Interviewer: The target is a YbaB/EbfC family DNA-binding protein from Micromonospora.

Its sequence is: MWADDAALDAAERRLDEWESSLAERAERARTLSTTMRNLTGTARNADRTVEVTVDSTGLLIDLKLDEGTRQQPATHTARQILETTADARADLLRQVTAAAEETLGDDASAQAIIDSYRSRLLPDRGSNDARR

The starting minibinder is: SILDRLLEFAEELFEMIKNGEMTPDEALEIIEDAFDYALVHNPDIDFESIRRVAKRVRREFKRVIRELRR

The two are predicted to dock like this:
């Protein structure tokens, strides 16, 4: 015995309210899941010669190269593509973060989803120096 | 399955309540968050199956609350 009846009554009411809200919570979750699945990340490099689009899993699905890239070494263009792809994945993560926070509002739930996406999109590169 | 894991998780929280390691209010908040997370990551789960598990969790939770009143 470790709580008074008023506290137990409040917990019981909250439990009933949670169970009765389940259909609404499920619809909200389905909407968020659909939103995240349909998101794409897009980025352009500084001189705007490369544009990359990634899907919600971080997979490159579109690449636009300016004709001027033909005037530079292929290794330079390859580096630009890799850097721009990383930027597109960061853009995707920003959108996921905004959607999760807007929909769930709960820091613990939203953060768990955000961390899941961060892990998939930005594989471990050592310590987490970037204080973003 | 994710539904089996949710039920097992809730049952672990019930034991923590019974042992005085967690308040009912704290456990409920954790359960609510766990269900929300599972729903987002499993949008194709049949809602009746989710509701059935939630009703079982509600029933078992009320049983724990009755024990605390004694």
């Amino acid at each position: 015995m470790w709580a008074d009846d008023a506290a137990l009554d409040a917990a019981e009411r909250r439990l009933d309210e949670w169970e009765s809200s389940l259909a609404e919570r499920a619809e909200r979750a389905r909407t968020l899941s659909t939103t995240m699945r349909n998101l794409t990340g897009t980025a352009r490099n500084a001189d705007r010669t490369v544009e990359v689009t990634v899907d919600s899993t971080g997979l490159l699905i579109d690449l636009k190269l300016d004709e001027g890239t033909r005037q530079q070494p292929a290794t330079h263009t390859a580096r630009q593509i890799l850097e721009t792809t990383a930027d597109a994945r960061a853009d995707l993560l920003r959108q996921v973060t905004a959607a999760a926070e807007e929909t769930l509002g709960d820091d613990a739930s939203a953060q768990a989803i955000i961390d899941s996406y961060r892990s998939r999109l930005l594989p471990d590169r050592g310590s987490n120096d970037a204080r973003r | 399955s994710i539904l089996d894991r949710l039920l097992e998780f809730a049952e672990e929280l019930f034991e923590m309540i019974k042992n005085g390691e967690m308040t009912p209010d704290e456990a409920l908040e954790i359960i609510e968050d766990a269900f929300d997370y599972a729903l987002v990551h499993n949008p194709d789960i049949d809602f009746e199956s989710i509701r059935r598990v939630a009703k079982r969790v509600r029933r078992e939770f009320k049983r724990v609350i009755r024990e605390l009143r004694r």

Designer: None of these binders has been made or assayed, so every structure and every effect on binding is a computed prediction.

Interviewer: The first round is Arg58Lys, in the binder's third helix. What happens?

Designer: Predicted affinity holds level, and the starting design remains the running best. Like arginine, lysine lies against the target's Leu15 and Glu19 and forms a salt bridge with Asp16. It adds a bridge to Glu19, but the binder's Lys62 loses its hold on the target's Glu12, so gain and loss may cancel.

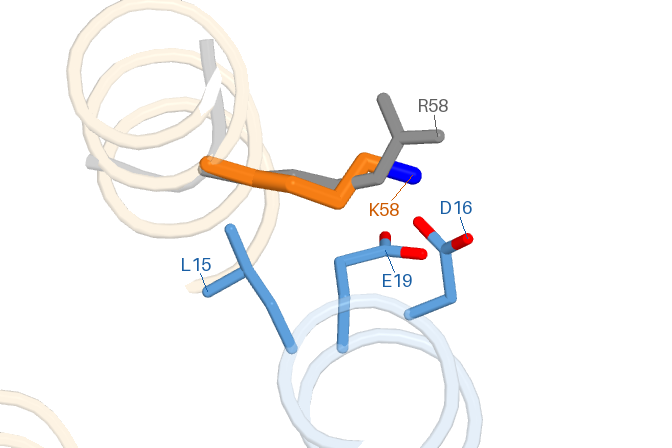
Arg58Lys beside the target's Leu15, Asp16 and Glu19, with the old side chain gray, the new one orange and target residues blue. In every panel, a dashed line is a polar contact in that particular model; the text follows the consensus of the predictions, so the two can differ.

Interviewer: What about Ile17Val, in the first helix?

Designer: It ranks about the same and is not kept. Isoleucine only grazes the target's Trp2, and the shorter valine makes no lasting contact, so there is probably little to lose.

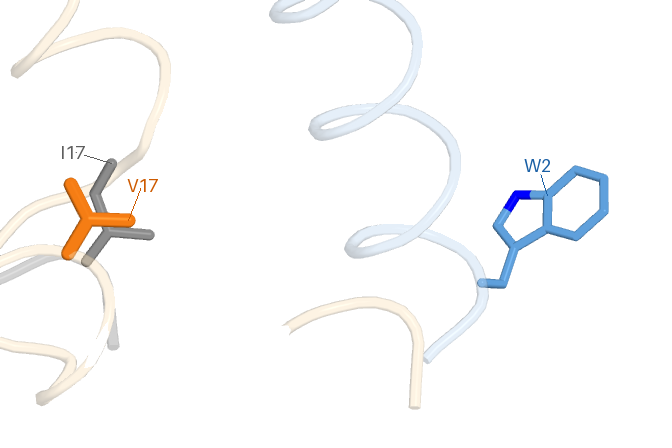
Ile17Val with the target's Trp2.

Interviewer: How do Phe35Ile and Tyr37Phe fare together, in the second helix?

Designer: Predicted affinity falls sharply, and both are dropped. In the running best, Phe35 rests on the target's Trp18, and Tyr37 on its Ala112 and Ile113. The variant cannot be placed reliably on the target, leaving no new contacts to read. One replacement removes an aromatic ring and the other a hydroxyl, and this round alone cannot separate their effects.

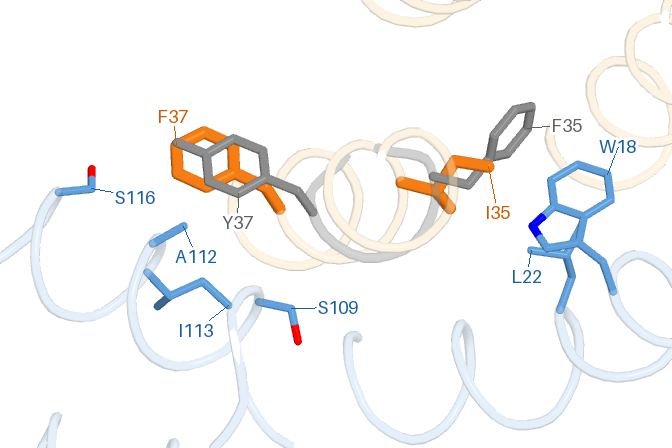
Phe35Ile and Tyr37Phe among target residues including Trp18, Ala112 and Ile113.

Interviewer: And Phe61Lys, in the third helix?

Designer: That ranks far worse, so phenylalanine stays. Either side chain reaches the target's Leu15, but lysine brings a charge to a nonpolar contact, which likely suits the ring better. Farther along the helix, the binder's Lys62 and Arg69 lose salt bridges to the target's Asp16 and Glu12, respectively.

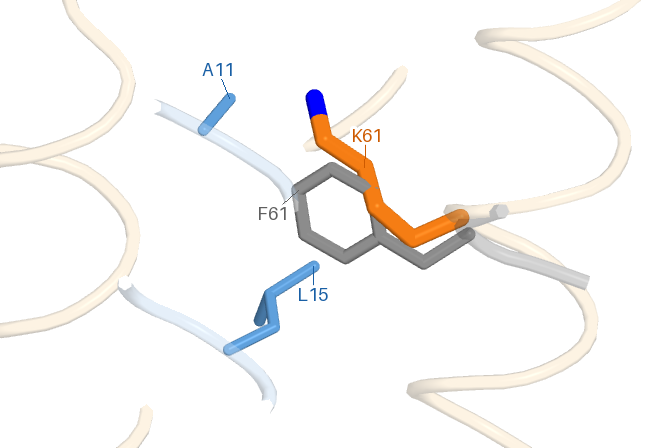
Phe61Lys beside the target's Ala11 and Leu15.

Interviewer: What does Arg70Met do, at the binder's C-terminus?

Designer: The ranking hardly moves, and arginine is retained. Neither residue has a stable contact with the target, which may be why the charge is dispensable.

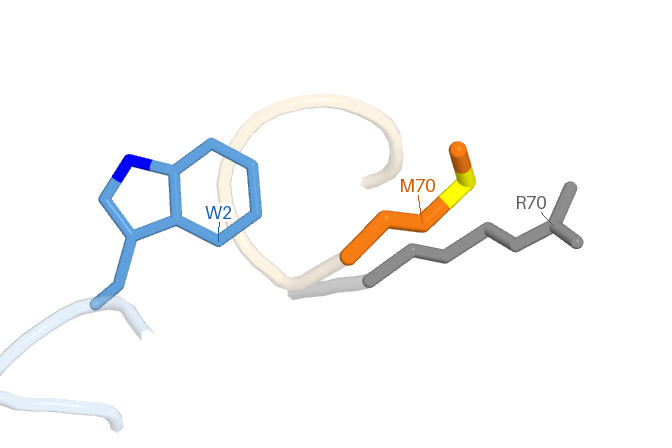
Arg70Met, shown with the target's Trp2.

Interviewer: Next come Val40Met in the second helix and Pro43Asn in the following loop. What is the result?

Designer: Predicted affinity falls a long way, and neither is carried forward. Methionine keeps valine's contacts with the target's Ala29, Leu32 and Ile113, but the backbone hydrogen bond to Ser33 disappears. Proline sits against that serine, whereas asparagine only brushes it and the target's Arg37. The binder's Tyr37 and Phe47 also lose some packing. Extra bulk or a looser loop could be unsettling this region, but neither replacement can be blamed alone.

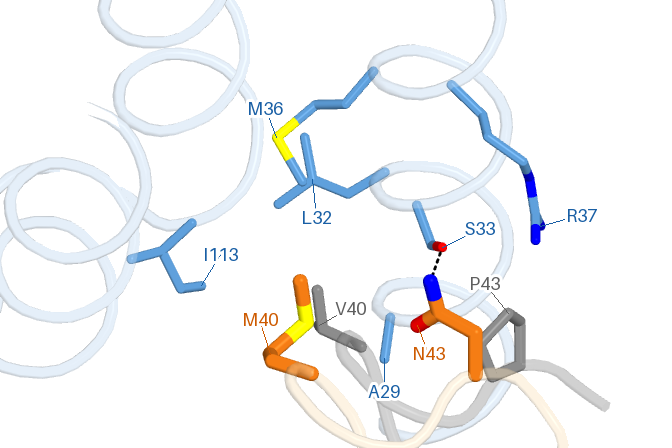
Val40Met and Pro43Asn near the target's Ala29, Leu32, Ser33, Arg37 and Ile113.

Interviewer: How does Arg51Lys compare, in the third helix?

Designer: It ranks alongside the running best, which stands. Arginine leans on the target's Leu22, while lysine finds no regular partner, suggesting that this particular contact contributes little.

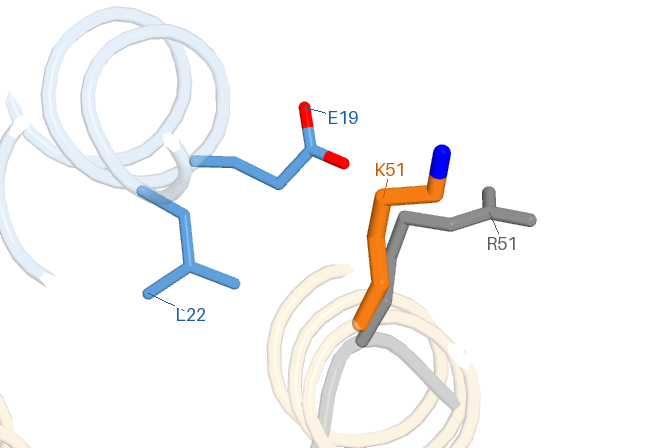
Arg51Lys with the target's Glu19 and Leu22.

Interviewer: What comes of Glu32Trp with Asp36Trp, both in the second helix?

Designer: The pair ranks much worse and is discarded. The binder's Glu32 normally pairs with the target's Arg14 and touches Trp18, while its Asp36 pairs with the target's Arg25. With the tryptophans, no dependable bound arrangement emerges. Losing complementary charges and adding bulky rings are both plausible causes, and either position could be responsible.

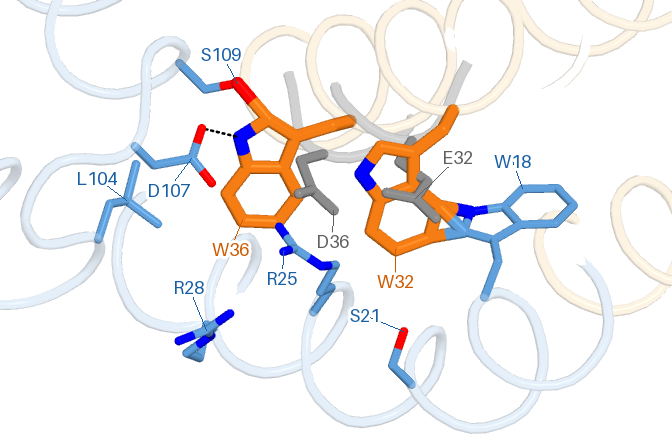
Glu32Trp and Asp36Trp among target residues including Trp18, Arg25 and Ser109.

Interviewer: And Asp33Lys, in the same helix?

Designer: Predicted affinity is essentially unchanged, so the running best keeps aspartate. That residue skims the target's Ala108 and Ser109, and lysine settles against Ala108. Reversing the charge here seems to bring no net benefit.

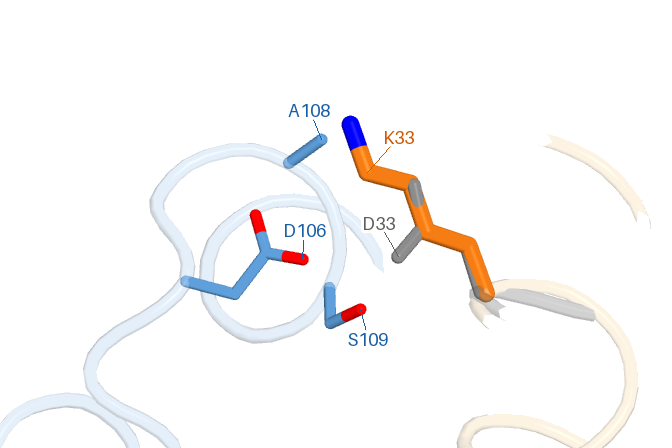
Asp33Lys near the target's Asp106, Ala108 and Ser109.

Interviewer: What about Met22Leu, in the loop after the first helix?

Designer: It ranks much the same and is set aside. Methionine's faint contact with the target's Trp2 vanishes with leucine, apparently at little cost.

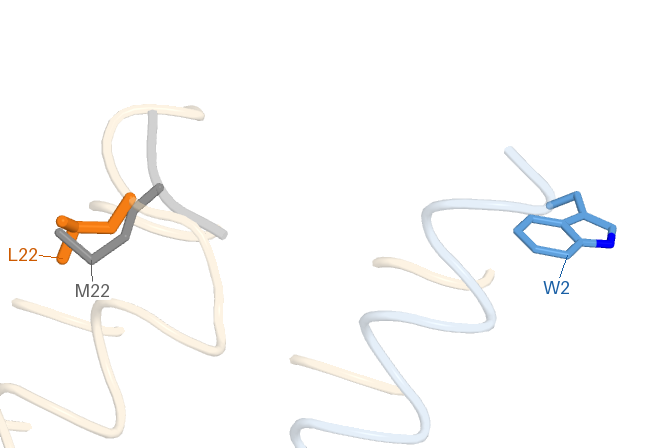
Met22Leu with the target's Trp2.

Interviewer: How does Phe9Tyr do, in the first helix?

Designer: There is no real shift in predicted affinity, and phenylalanine stays. Neither ring engages the target, so the added hydroxyl presumably has no partner there.

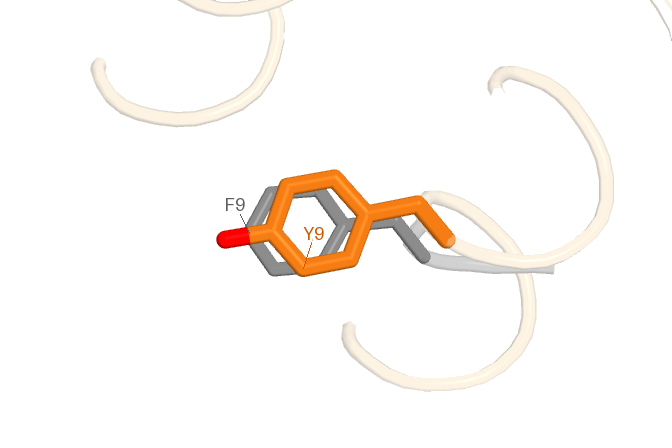
Phe9Tyr, with no target residue near enough to draw.

Interviewer: And Thr23Trp, in the loop before the second helix?

Designer: It comes out about even in rank and is not adopted. Both residues lie against the target's Trp2. Elsewhere, the binder's Val57 gains contact with the target's Trp18, while its Asp25 and Leu39 let go of the target's Arg14 and Arg25. The larger ring appears to trade one set of contacts for another.

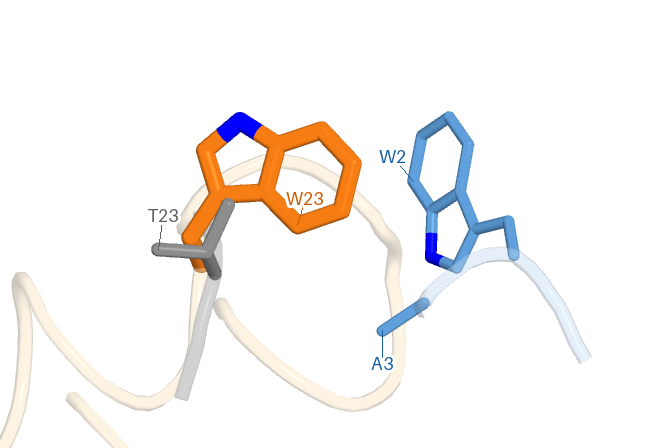
Thr23Trp beside the target's Trp2 and Ala3.

Interviewer: Back in the third helix, what does Arg58His give?

Designer: Predicted affinity stays about where it is, and arginine remains. Histidine still covers the target's Leu15 and Glu19, and a hydrogen bond to Asp16 replaces the salt bridge. A polar partner for that acid may be enough, even without a full positive charge.

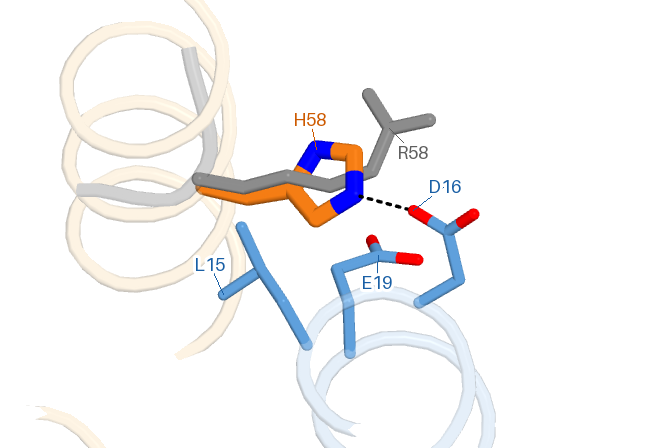
Arg58His with the target's Leu15, Asp16 and Glu19.

Interviewer: What happens with Phe35Ile by itself?

Designer: It ranks far worse and is rejected. Phenylalanine lies against the target's Trp18, and with isoleucine the binder has no convincing placement. A branched side chain probably cannot reproduce the broad contact between the rings. This replacement is enough to account for the earlier paired result, though the effect of Tyr37Phe alone remains unknown.

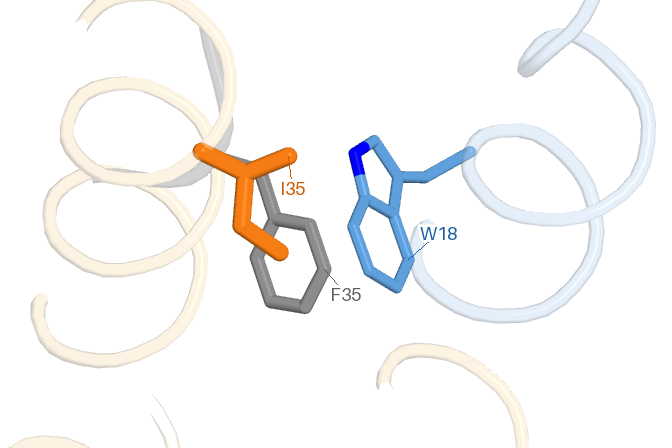
Phe35Ile beside the target's Trp18.

Interviewer: What does Phe47Val do, early in the third helix?

Designer: Predicted affinity is much as before, and the running best keeps phenylalanine. The ring spans the target's Leu22, Ala23 and Ala26, while valine only just reaches the two alanines. The contacts do not explain why giving up that packing costs so little.

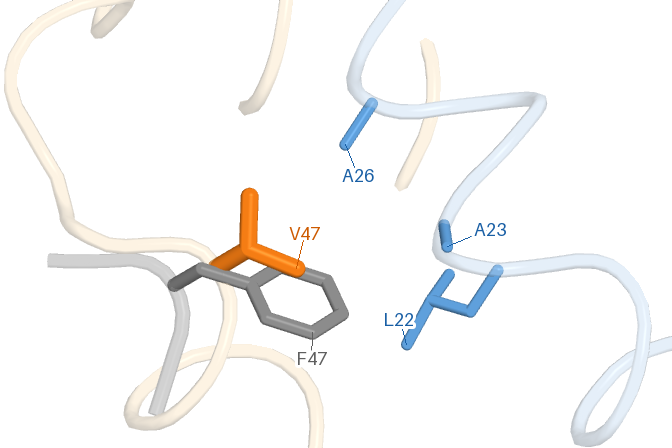
Phe47Val with the target's Leu22, Ala23 and Ala26.

Interviewer: And Ile31Val, in the second helix?

Designer: Predicted affinity rises, making this the new running best. Isoleucine touches the target's Trp18, while valine, one carbon smaller, has no persistent target contact. The binder's Leu28 and Phe61 now reach the target's Ala11, and its Asp25 rests against the target's Arg14. Some packing by the binder's Leu39, Arg58 and Lys62 is lost. The smaller residue may let the helices seat more favorably, though that is an inference.

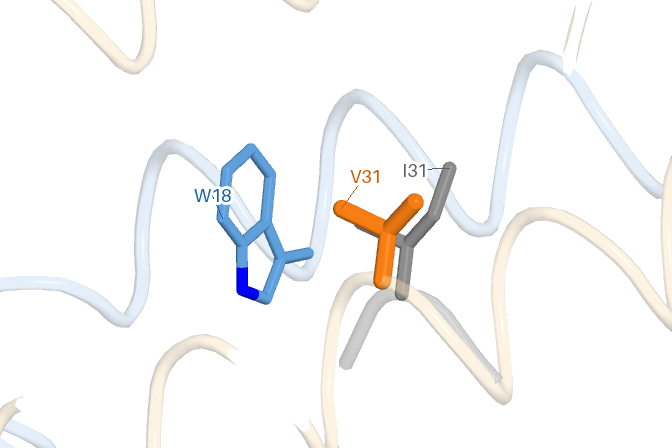
Ile31Val beside the target's Trp18.

Interviewer: With Val31 in the binder, how does Arg58Lys fare?

Designer: Again it ranks about the same and is left out. Arginine now bridges to both Asp16 and Glu19 of the target and touches Leu15. Lysine does likewise, with some added packing on Glu19, so the two look interchangeable.

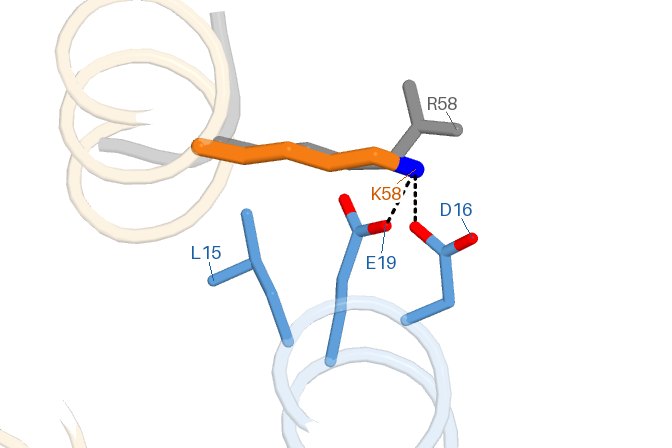
Arg58Lys with the target's Leu15, Asp16 and Glu19.

Interviewer: What about Ile65Lys, farther along the third helix?

Designer: Predicted affinity barely changes, and isoleucine stays. It contacts the target's Leu8 and Glu12, whereas lysine keeps Leu8 and forms salt bridges with Asp9 and Glu12. The binder's Arg69 meanwhile loses its own bridge to Glu12, so the two positive residues may compete for one acid.

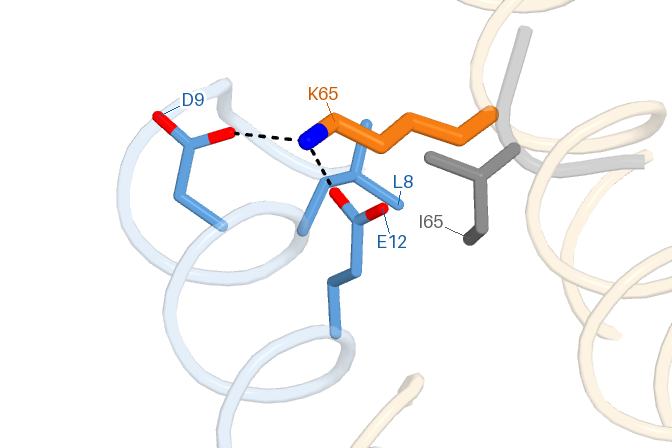
Ile65Lys beside the target's Leu8, Asp9 and Glu12.

Interviewer: How do Asp33Val and Leu39Met fare together, in the second helix?

Designer: The pair ranks better, and both join Val31 in the running best. Aspartate touches the target's Ala108 but sits near its Asp107, another negative charge. Valine is neutral and lies against both Ala108 and Ser109. Leucine reaches only the target's Ala26, while methionine adds Arg25. The binder's Asp36 also loses its close approach to the target's Asp107 and gains a hydrogen bond to Ser109, and the binder's Tyr37 gains one to the target's Ser116. Less repulsion and fuller packing may both help, but the credit cannot be divided between the replacements.

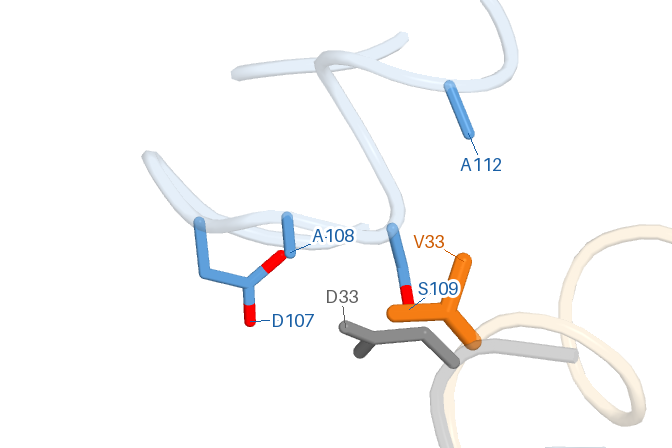
Asp33Val near the target's Asp107, Ala108, Ser109 and Ala112.

Interviewer: Which design comes out best overall?

Designer: The one carrying Ile31Val, Asp33Val and Leu39Met. It ranks far better than the starting design, and its interface is predicted with confidence.

Its sequence is: SILDRLLEFAEELFEMIKNGEMTPDEALEIVEVAFDYAMVHNPDIDFESIRRVAKRVRREFKRVIRELRR

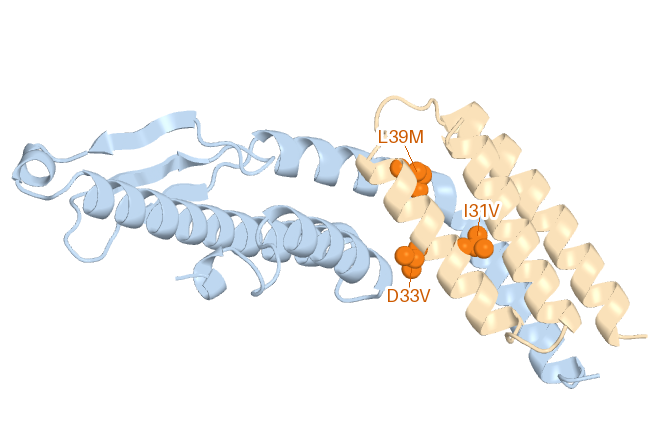
The whole final complex, with the target pale blue, the binder pale orange and the side chains that differ from the start as orange spheres.

Interviewer: So what does this target want from a binder?

Designer: The predictions favor two helices that lay nonpolar side chains along the target's long first helix, with complementary charges alongside. The clearest preferences are for the binder's Phe35 on the target's Trp18, and its Phe61 on the target's Ala11 and Leu15. Isoleucine at the former or lysine at the latter sharply lowers predicted affinity. Not every ring matters so much, since position 47 tolerates valine.

On the second helix, the predictions favor keeping acids at 32 and 36, facing the target's Arg14 and Arg25. They also favor a compact Val40 against the target's Ala29, Leu32 and Ile113, followed by the binder's Pro43 in the loop. Tryptophans in place of both acids are best avoided, as is methionine at 40 with asparagine at 43, though that evidence comes only from pairs. The best design has the smaller valine at 31, and combines a neutral valine at 33 near the target's Asp107 with a flexible methionine at 39 reaching the target's Arg25.

On the third helix, the binder's Arg58, Lys62 and Arg69 meet the target's acidic stripe from Asp5 to Glu19, with lysine or histidine predicted to serve about as well at 58. Replacements at the fringe or away from the target, at positions 9, 17, 22, 23 and 70, leave predicted affinity about where it is.